# Nanobody swaps against an ABM domain-containing protein

The nanobody covered a mixed surface of helices, strands and loop on an ABM domain-containing protein, where hydrophobic side chains lay among charged ones. All structures and binding outcomes here were computed, not measured.

Target sequence: MDGREDMSKGAFVVIAEFRVKPDAMDAFLDAARDDARHSVQDEPGCQQFDVVRPETGNNVVFYEVYDDRQAFDDHLKTPHLDRFREAFPALIEEELPVRFLNRQWL

Starting nanobody: EVQLVESGGGLVQPGGSLTLSCAASGSTFSFNLMAWYRQAPGKKRELVAGISAGGGTKYMDSVKGRFTISRDNAKNSVYLQMNSLRAEDTAVYYCTASTIYSYKNLESAYWGQGTLVTVSS

Structure prediction before any mutation:
């Protein structure tokens, strides 16, 4: 039996990753929390926004799930993302390339 | 394939004005950031102005109040209005477009060919 969900139900996944300065982790996570909470709360097309860390090191990963590409384009225009854009550059050593993926099923 | 096409550079006297334009084509995705960088002879490349898809702007200190960045999301285009030009503004100006959120990783952005702006009396 095929357990795949309809691709349109959260097909568009975004992965962002940052290497955070050693002394800036708390400040970075605070800024990330604001972005993540408002994304889920205020954006009808944002299904999920997890802020996670590898078991070691100073990287932080965003795992974001949107209804479709348009929902992500809408996210790019939000005031909470603009606040994050202003806050985080001083807190990181590096921003890794953003990945765009299509969720196949749960 | 993504292509960025710049225009509007040239020779201008101090105190003059220029408008730089850049159109991006060939993209199947939206750009989060569009920006203008410049590089003068013997100097490091530097961010002049950037603008997000939501309209948030960033300017280097020496151009604040003189330069205005804008974008037209429907046309995938970015513009730089340069007023009160000074000799130190002489540089090759590059248009950029990127999917990342910060201006730190220039290598991952798409870049135009550059347009020369010369401010000379």
């Amino acid at each position: 039996m095929d357990g795949r969900e309809d691709m349109s139900k959260g097909a568009f996944v975004v992965i962002a990753e940052f290497r955070v300065k050693p002394d800036a982790m708390d400040a970075f996570l605070d800024a990330a929390r604001d972005d993540a909470r408002h994304s889920v709360q205020d954006e009808p097309g944002c299904q999920q926004f997890d802020v996670v860390r590898p078991e070691t090191g100073n990287n932080v990963v965003f795992y974001e799930v949107y209804d479709d590409r348009q929902a992500f384009d809408d996210h790019l225009k939000t005031p909470h993302l603009d606040r994050f854009r202003e806050a985080f550059p001083a807190l990181i050593e590096e921003e890794l390339p953003v990945r765009f993926l299509n969720r196949q099923w749960l | 394939e993504v292509q960025l096409v710049e225009s509007g550079g040239g020779l201008v006297q101090p105190g003059g004005s220029l408008t730089l334009s850049c159109a991006a084509s060939g993209s199947t995705f939206s750009f989060n950031l569009m920006a203008w960088y410049r590089q003068a002879p013997g100097k490091k490349r530097e961010l002049v102005a950037g603008i997000s898809a939501g309209g948030g702007t960033k300017y280097m200190d020496s151009v604040k109040g003189r330069f205005t960045i804008s974008r037209d999301n429907a046309k995938n285009s970015v513009y730089l209005q340069m007023n009160s030009l000074r000799a130190e503004d002489t540089a090759v100006y590059y248009c950029t477009a990127s999917t990342i959120y910060s201006y730190k990783n220039l290598e991952s952005a798409y870049w135009g060919q550059g347009t020369l702006v010369t401010v000379s009396s």

Numbering runs sequentially along each chain rather than by an antibody scheme. Every swap was in the binder, and each round was compared with the baseline, the best design up to that point.

## Round 1: S102R

In CDR3, S102 lay against target F88 and P89 and hydrogen-bonded to target E95 through backbone and side chain. There was reason to expect much weaker binding with S102R. No reliable pose emerged, perhaps because arginine was too long for the space.

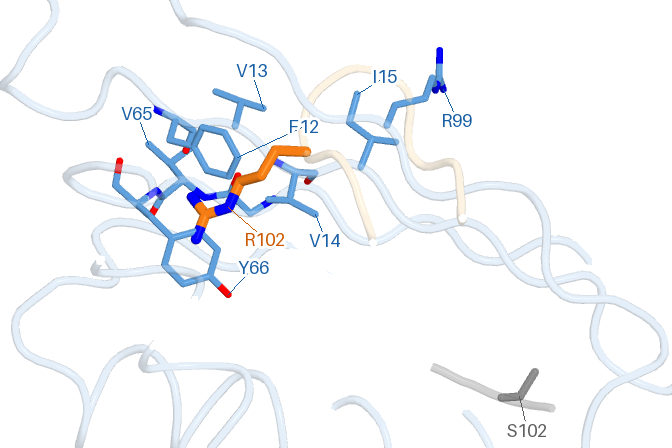
S102R overlaid on the earlier pose near target V14, E64 and Y66, with the old side chain gray, the new one orange and target residues blue. Only one of the repeated predictions is pictured each time, with dashes for its possible hydrogen bonds; a bond that most other predictions lack is treated as absent in the text.

## Round 2: G54D and S102Y

G54 in CDR2 grazed target L76, K77 and D82, while S102 bonded to target E95. G54D with S102Y sharply weakened predicted affinity. The binder could not be placed with confidence. Crowding by tyrosine or repulsion from target D82 could have contributed.

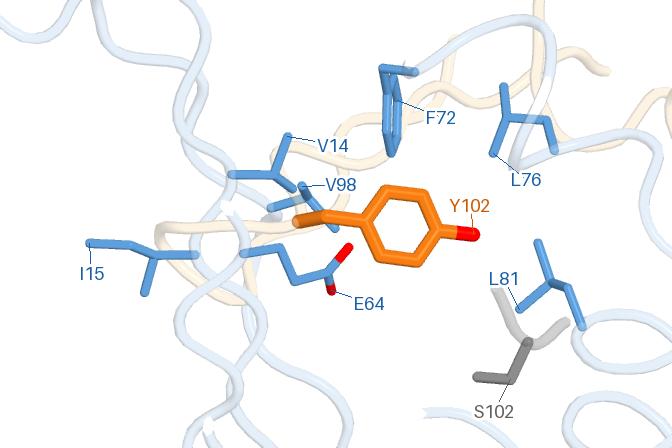
S102Y overlaid on the earlier pose, with target F72, L76 and L81.

## Round 3: Y101G

Y101 in CDR3 nestled against target F18, L81 and F88, its backbone bonded to target E95. In the Y101G variant, modelled recognition was far poorer than in the baseline. The pose was uncertain, and removing the ring probably left a hydrophobic patch unfilled.

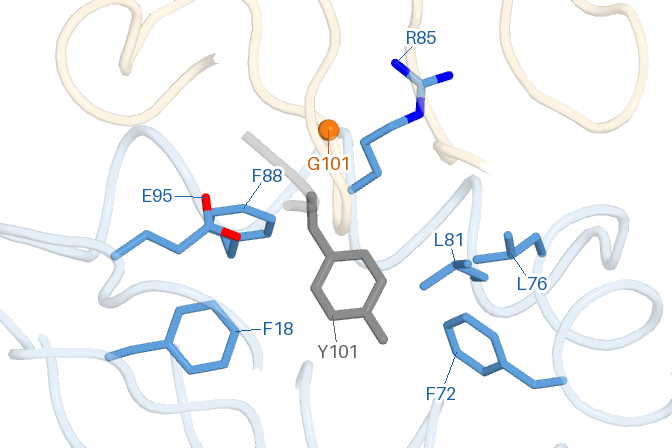
Y101G among target F18, L81, F88 and E95.

## Round 4: S30I and S102T

S30 in CDR1 hydrogen-bonded to target D73, and S102 to target E95. Swapped into the baseline, S30I and S102T impaired predicted binding, and no dependable pose resulted. Threonine kept a hydroxyl but added a methyl group that may have fitted poorly, although neither swap was tested alone.

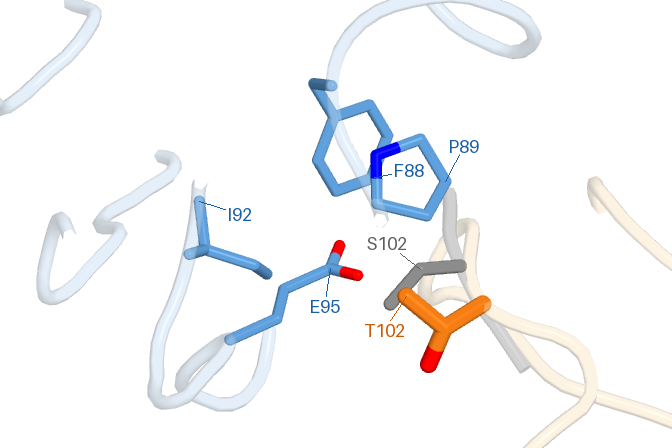
S102T beside target F88, P89, I92 and E95.

## Round 5: F29Y and N105Y

F29 in CDR1 brushed target R69, and N105 in CDR3 skimmed target E94 and E95. Weaker binding was to be expected from F29Y with N105Y. Without a trustworthy pose, contacts could not explain why. The starting design remained the baseline.

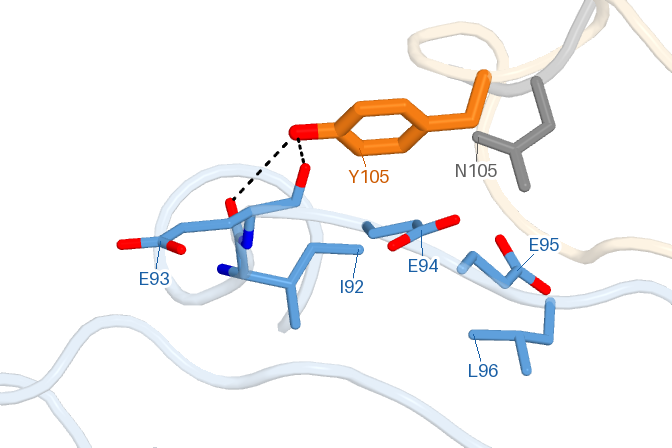
N105Y near target I92 through L96.

## Round 6: I100Y

I100 in CDR3 rested against target E95. I100Y greatly improved computed affinity and was carried forward. Tyrosine kept that contact and reached target loop residues L96 and P97. The wider contact may have helped, as may a more polar side chain beside the glutamate.

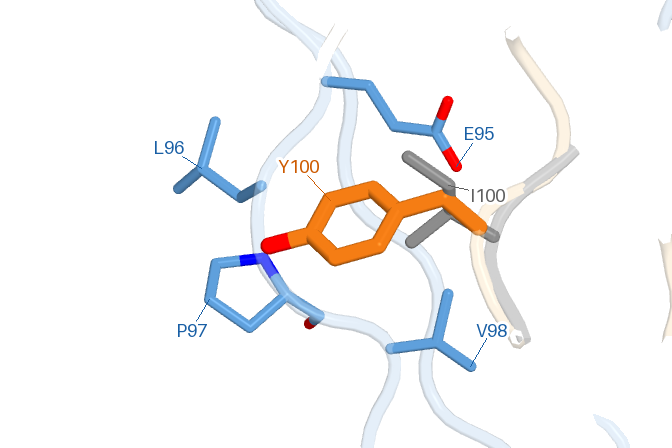
I100Y alongside target E95, L96, P97 and V98.

## Round 7: S30D and G56S

In this baseline, S30 only skirted target R69, D73, L76 and K77, and G56 in CDR2 scarcely met target D82. With S30D and G56S, predicted recognition improved, and both were kept. D30 formed a salt bridge with target K77 and a backbone hydrogen bond to target D73, lying against it despite their like charges. S56 settled against target D82. Either swap could have supplied the gain.

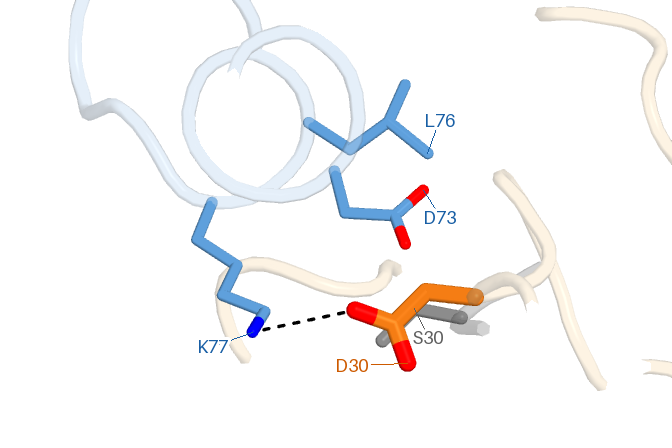
S30D with target D73, L76 and K77.

## Round 8: D30I and T99V

D30 engaged target D73 and K77, while T99 in CDR3 leaned on target F100. Introducing D30I and T99V severely impaired modelled binding. Neither new residue held a steady contact. Binder N73 also lost target K77, and Y101 lost its packing against target E95 and V98, suggesting that the whole binder had shifted.

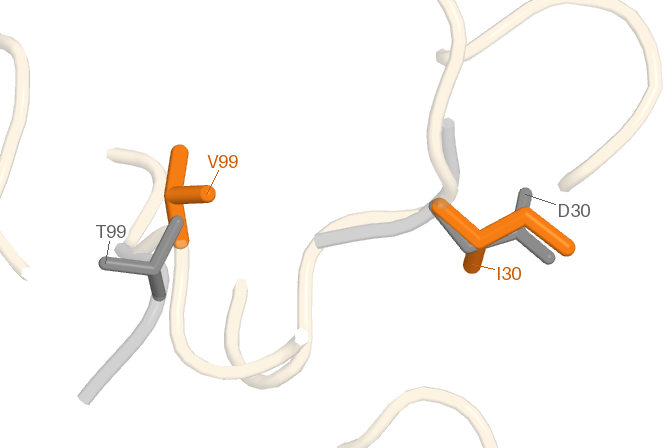
D30I and T99V, with the old binder overlaid on the new pose and no target residue near enough to draw.

## Round 9: N32M

N32 in CDR1 touched target L76 and hydrogen-bonded to target R85. There was reason to expect N32M to weaken binding greatly. No convincing pose was found, plausibly because methionine could not replace the amide as a partner for arginine.

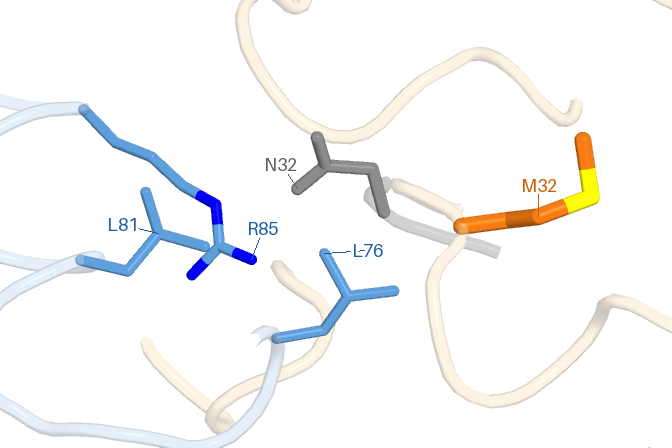
N32M overlaid on the earlier pose, with target L76, L81 and R85.

## Round 10: Y101L and K104I

Y101 contacted target L81, F88, E95 and V98, and K104 in CDR3 bonded to the backbone of target P89 and I92. Y101L with K104I cut predicted affinity steeply. Leucine met target F18, F84 and F88 but lost the bond to E95, while isoleucine merely grazed target I92. Lost hydrogen bonds at either position may have mattered.

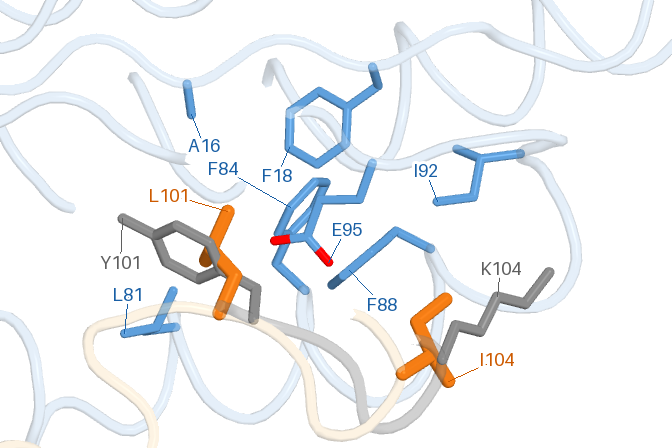
Y101L and K104I among target F18, F84, F88 and I92.

## Round 11: Y100V and S102Y

Y100 spanned target E95 to P97, and S102 sat against target F88 while bonding to E95. In the variant with Y100V and S102Y, computed recognition was far poorer. The pose was unresolved. Bulk at binder position 102 was again a plausible cause, though valine may have contributed.

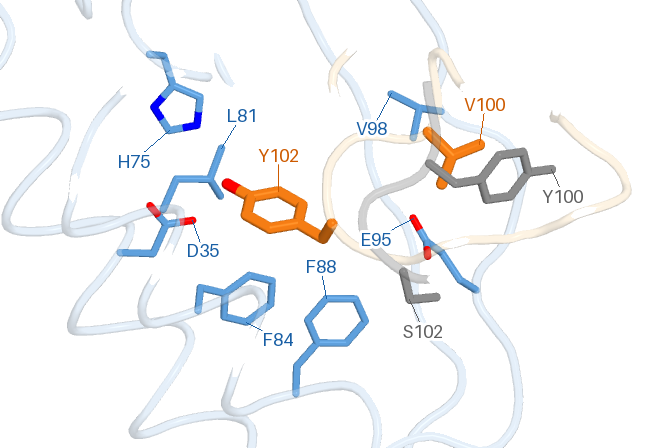
S102Y and Y100V overlaid on the earlier pose, with target F84, F88, E95 and V98.

## Round 12: D30I and Y100T

D30 paired with target K77 close to the like-charged D73, and Y100 covered target E95 to P97. Swapped in together, D30I and Y100T boosted predicted binding and gave the new baseline. I30 kept the backbone bond to target D73 and lay along D73, L76 and K77. T100 touched only target E95, and binder N73 lost target K77. Better packing and relief of repulsion at position 30 may have outweighed these losses, but the swaps were not separated.

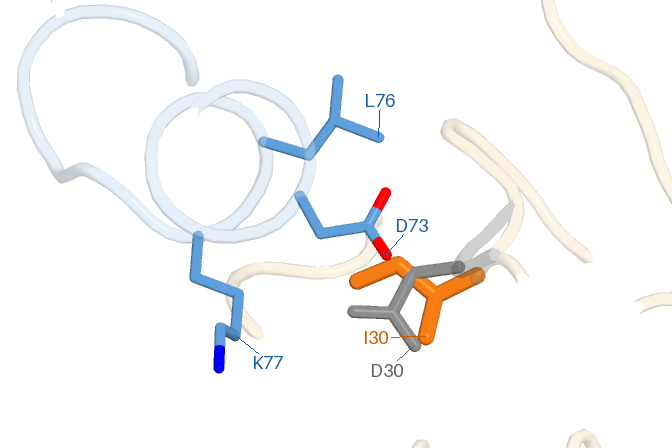
D30I beside target D73, L76 and K77.

## Round 13: F29E and Y101N

F29 now rested on target R69, and Y101 on target L81, F88, E95 and V98. Much weaker binding was to be expected from F29E with Y101N. No reliable pose emerged. Asparagine probably suited the hydrophobic patch poorly, though the glutamate's share was unknown.

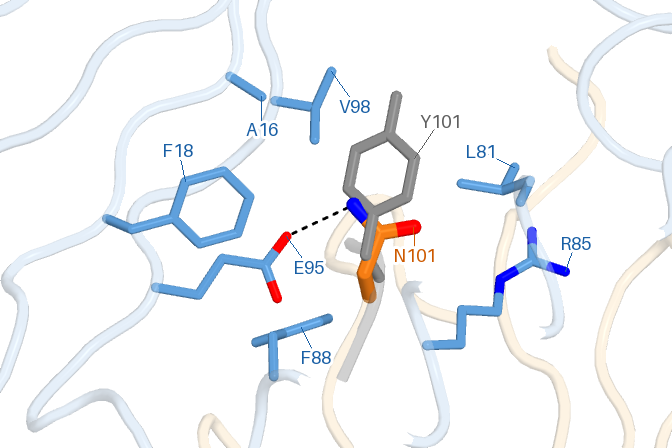
Y101N among target F18, L81, F88 and V98.

## Round 14: T99K and N105G

T99 contacted target F100, and N105 now bonded to the backbone of target E95. T99K with N105G greatly weakened modelled affinity. K99 formed a backbone-to-backbone bond with target V98, and Y101 gained a bond to target E64. However, G105 held no stable contact, and I30 lost its bond to target D73 and its contact with K77. The new bonds apparently failed to compensate.

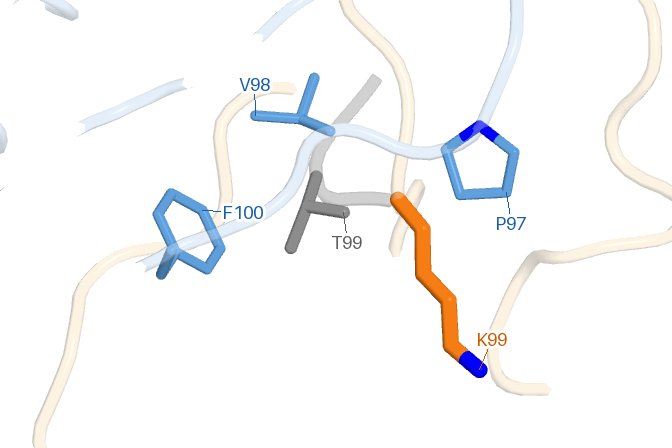
T99K near target P97, V98 and F100.

## Round 15: A53S and Y101L

A53 in CDR2 sat against target L76, while Y101 reached across target L81, F88, E95 and V98. With A53S and Y101L, predicted recognition fell far below the baseline. Serine only brushed target L76 and R85. Leucine kept the backbone bond to target E95 but packed only against F84 and F88. Binder F29 and T99 gained contacts with target F100 and V98 respectively, while I30 lost much of its hold on the helix, suggesting a tilted binder.

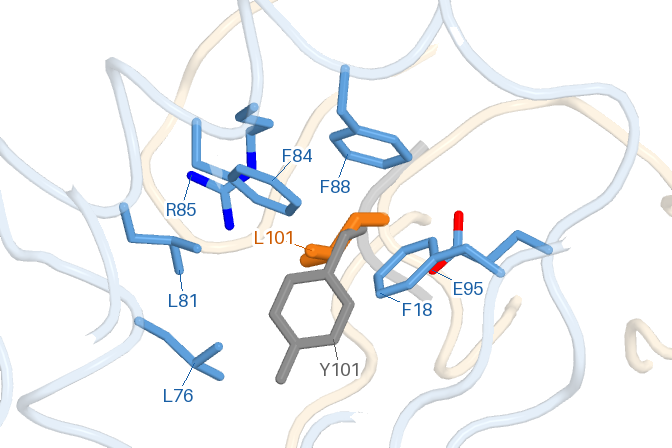
Y101L with target L81, F84, F88 and E95.

## Round 16: S102P

S102 still adjoined target F88 and P89 and bonded to target E95. Placed in the baseline, S102P severely impaired computed binding. The pose was uncertain, probably because proline lacked both the hydroxyl and the backbone NH suited to that glutamate.

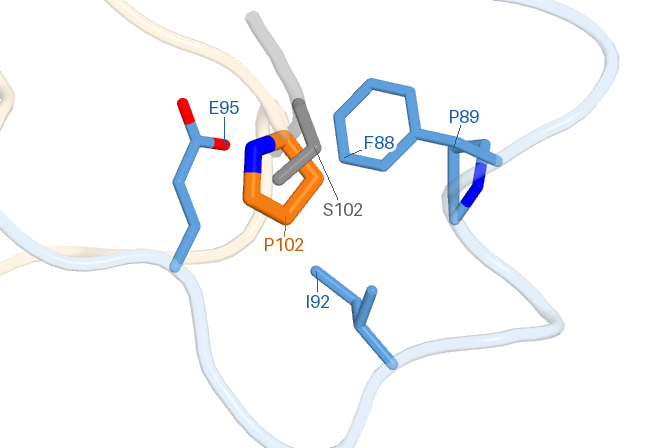
S102P beside target F88, P89, I92 and E95.

## The design with S30I, G56S and I100T

The round 12 design was best overall, with a confidently modelled interface and far better predicted binding than the start.

Final sequence: EVQLVESGGGLVQPGGSLTLSCAASGSTFIFNLMAWYRQAPGKKRELVAGISAGGSTKYMDSVKGRFTISRDNAKNSVYLQMNSLRAEDTAVYYCTASTTYSYKNLESAYWGQGTLVTVSS

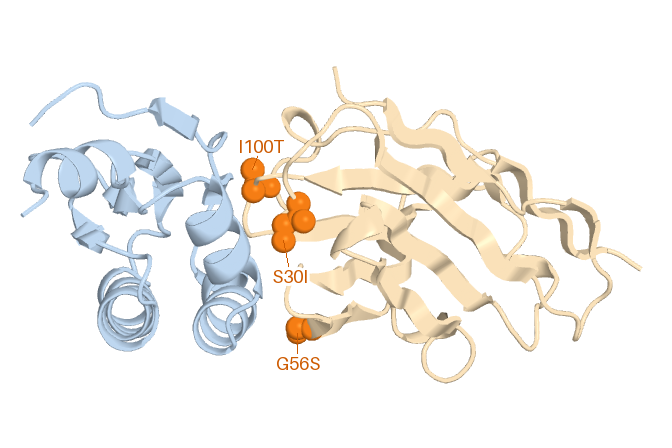
The whole final complex, with the target pale blue, the binder pale orange and side chains that differ from the start as orange spheres.

## What this target wanted from a binder

The predictions favored a CDR3 with aromatic Y101 against target L81, F88 and V98, followed by a small S102 able to hydrogen-bond to target E95. They also favored the amide of N32 facing target R85. Single swaps supported each of these positions. Keeping T99, K104, N105, F29 and A53 was favored too, but only on the evidence of paired swaps.

Binder positions 30 and 100 depended on context. Isoleucine at 30, along target D73, L76 and K77, appeared in losing pairs as well as in the best design, where T100 and S56 accompanied it. At 100, both tyrosine and threonine featured in improved designs, so a large ring did not seem essential.

The predictions argued against bulk or proline at 102, smaller side chains at 101 and methionine at 32.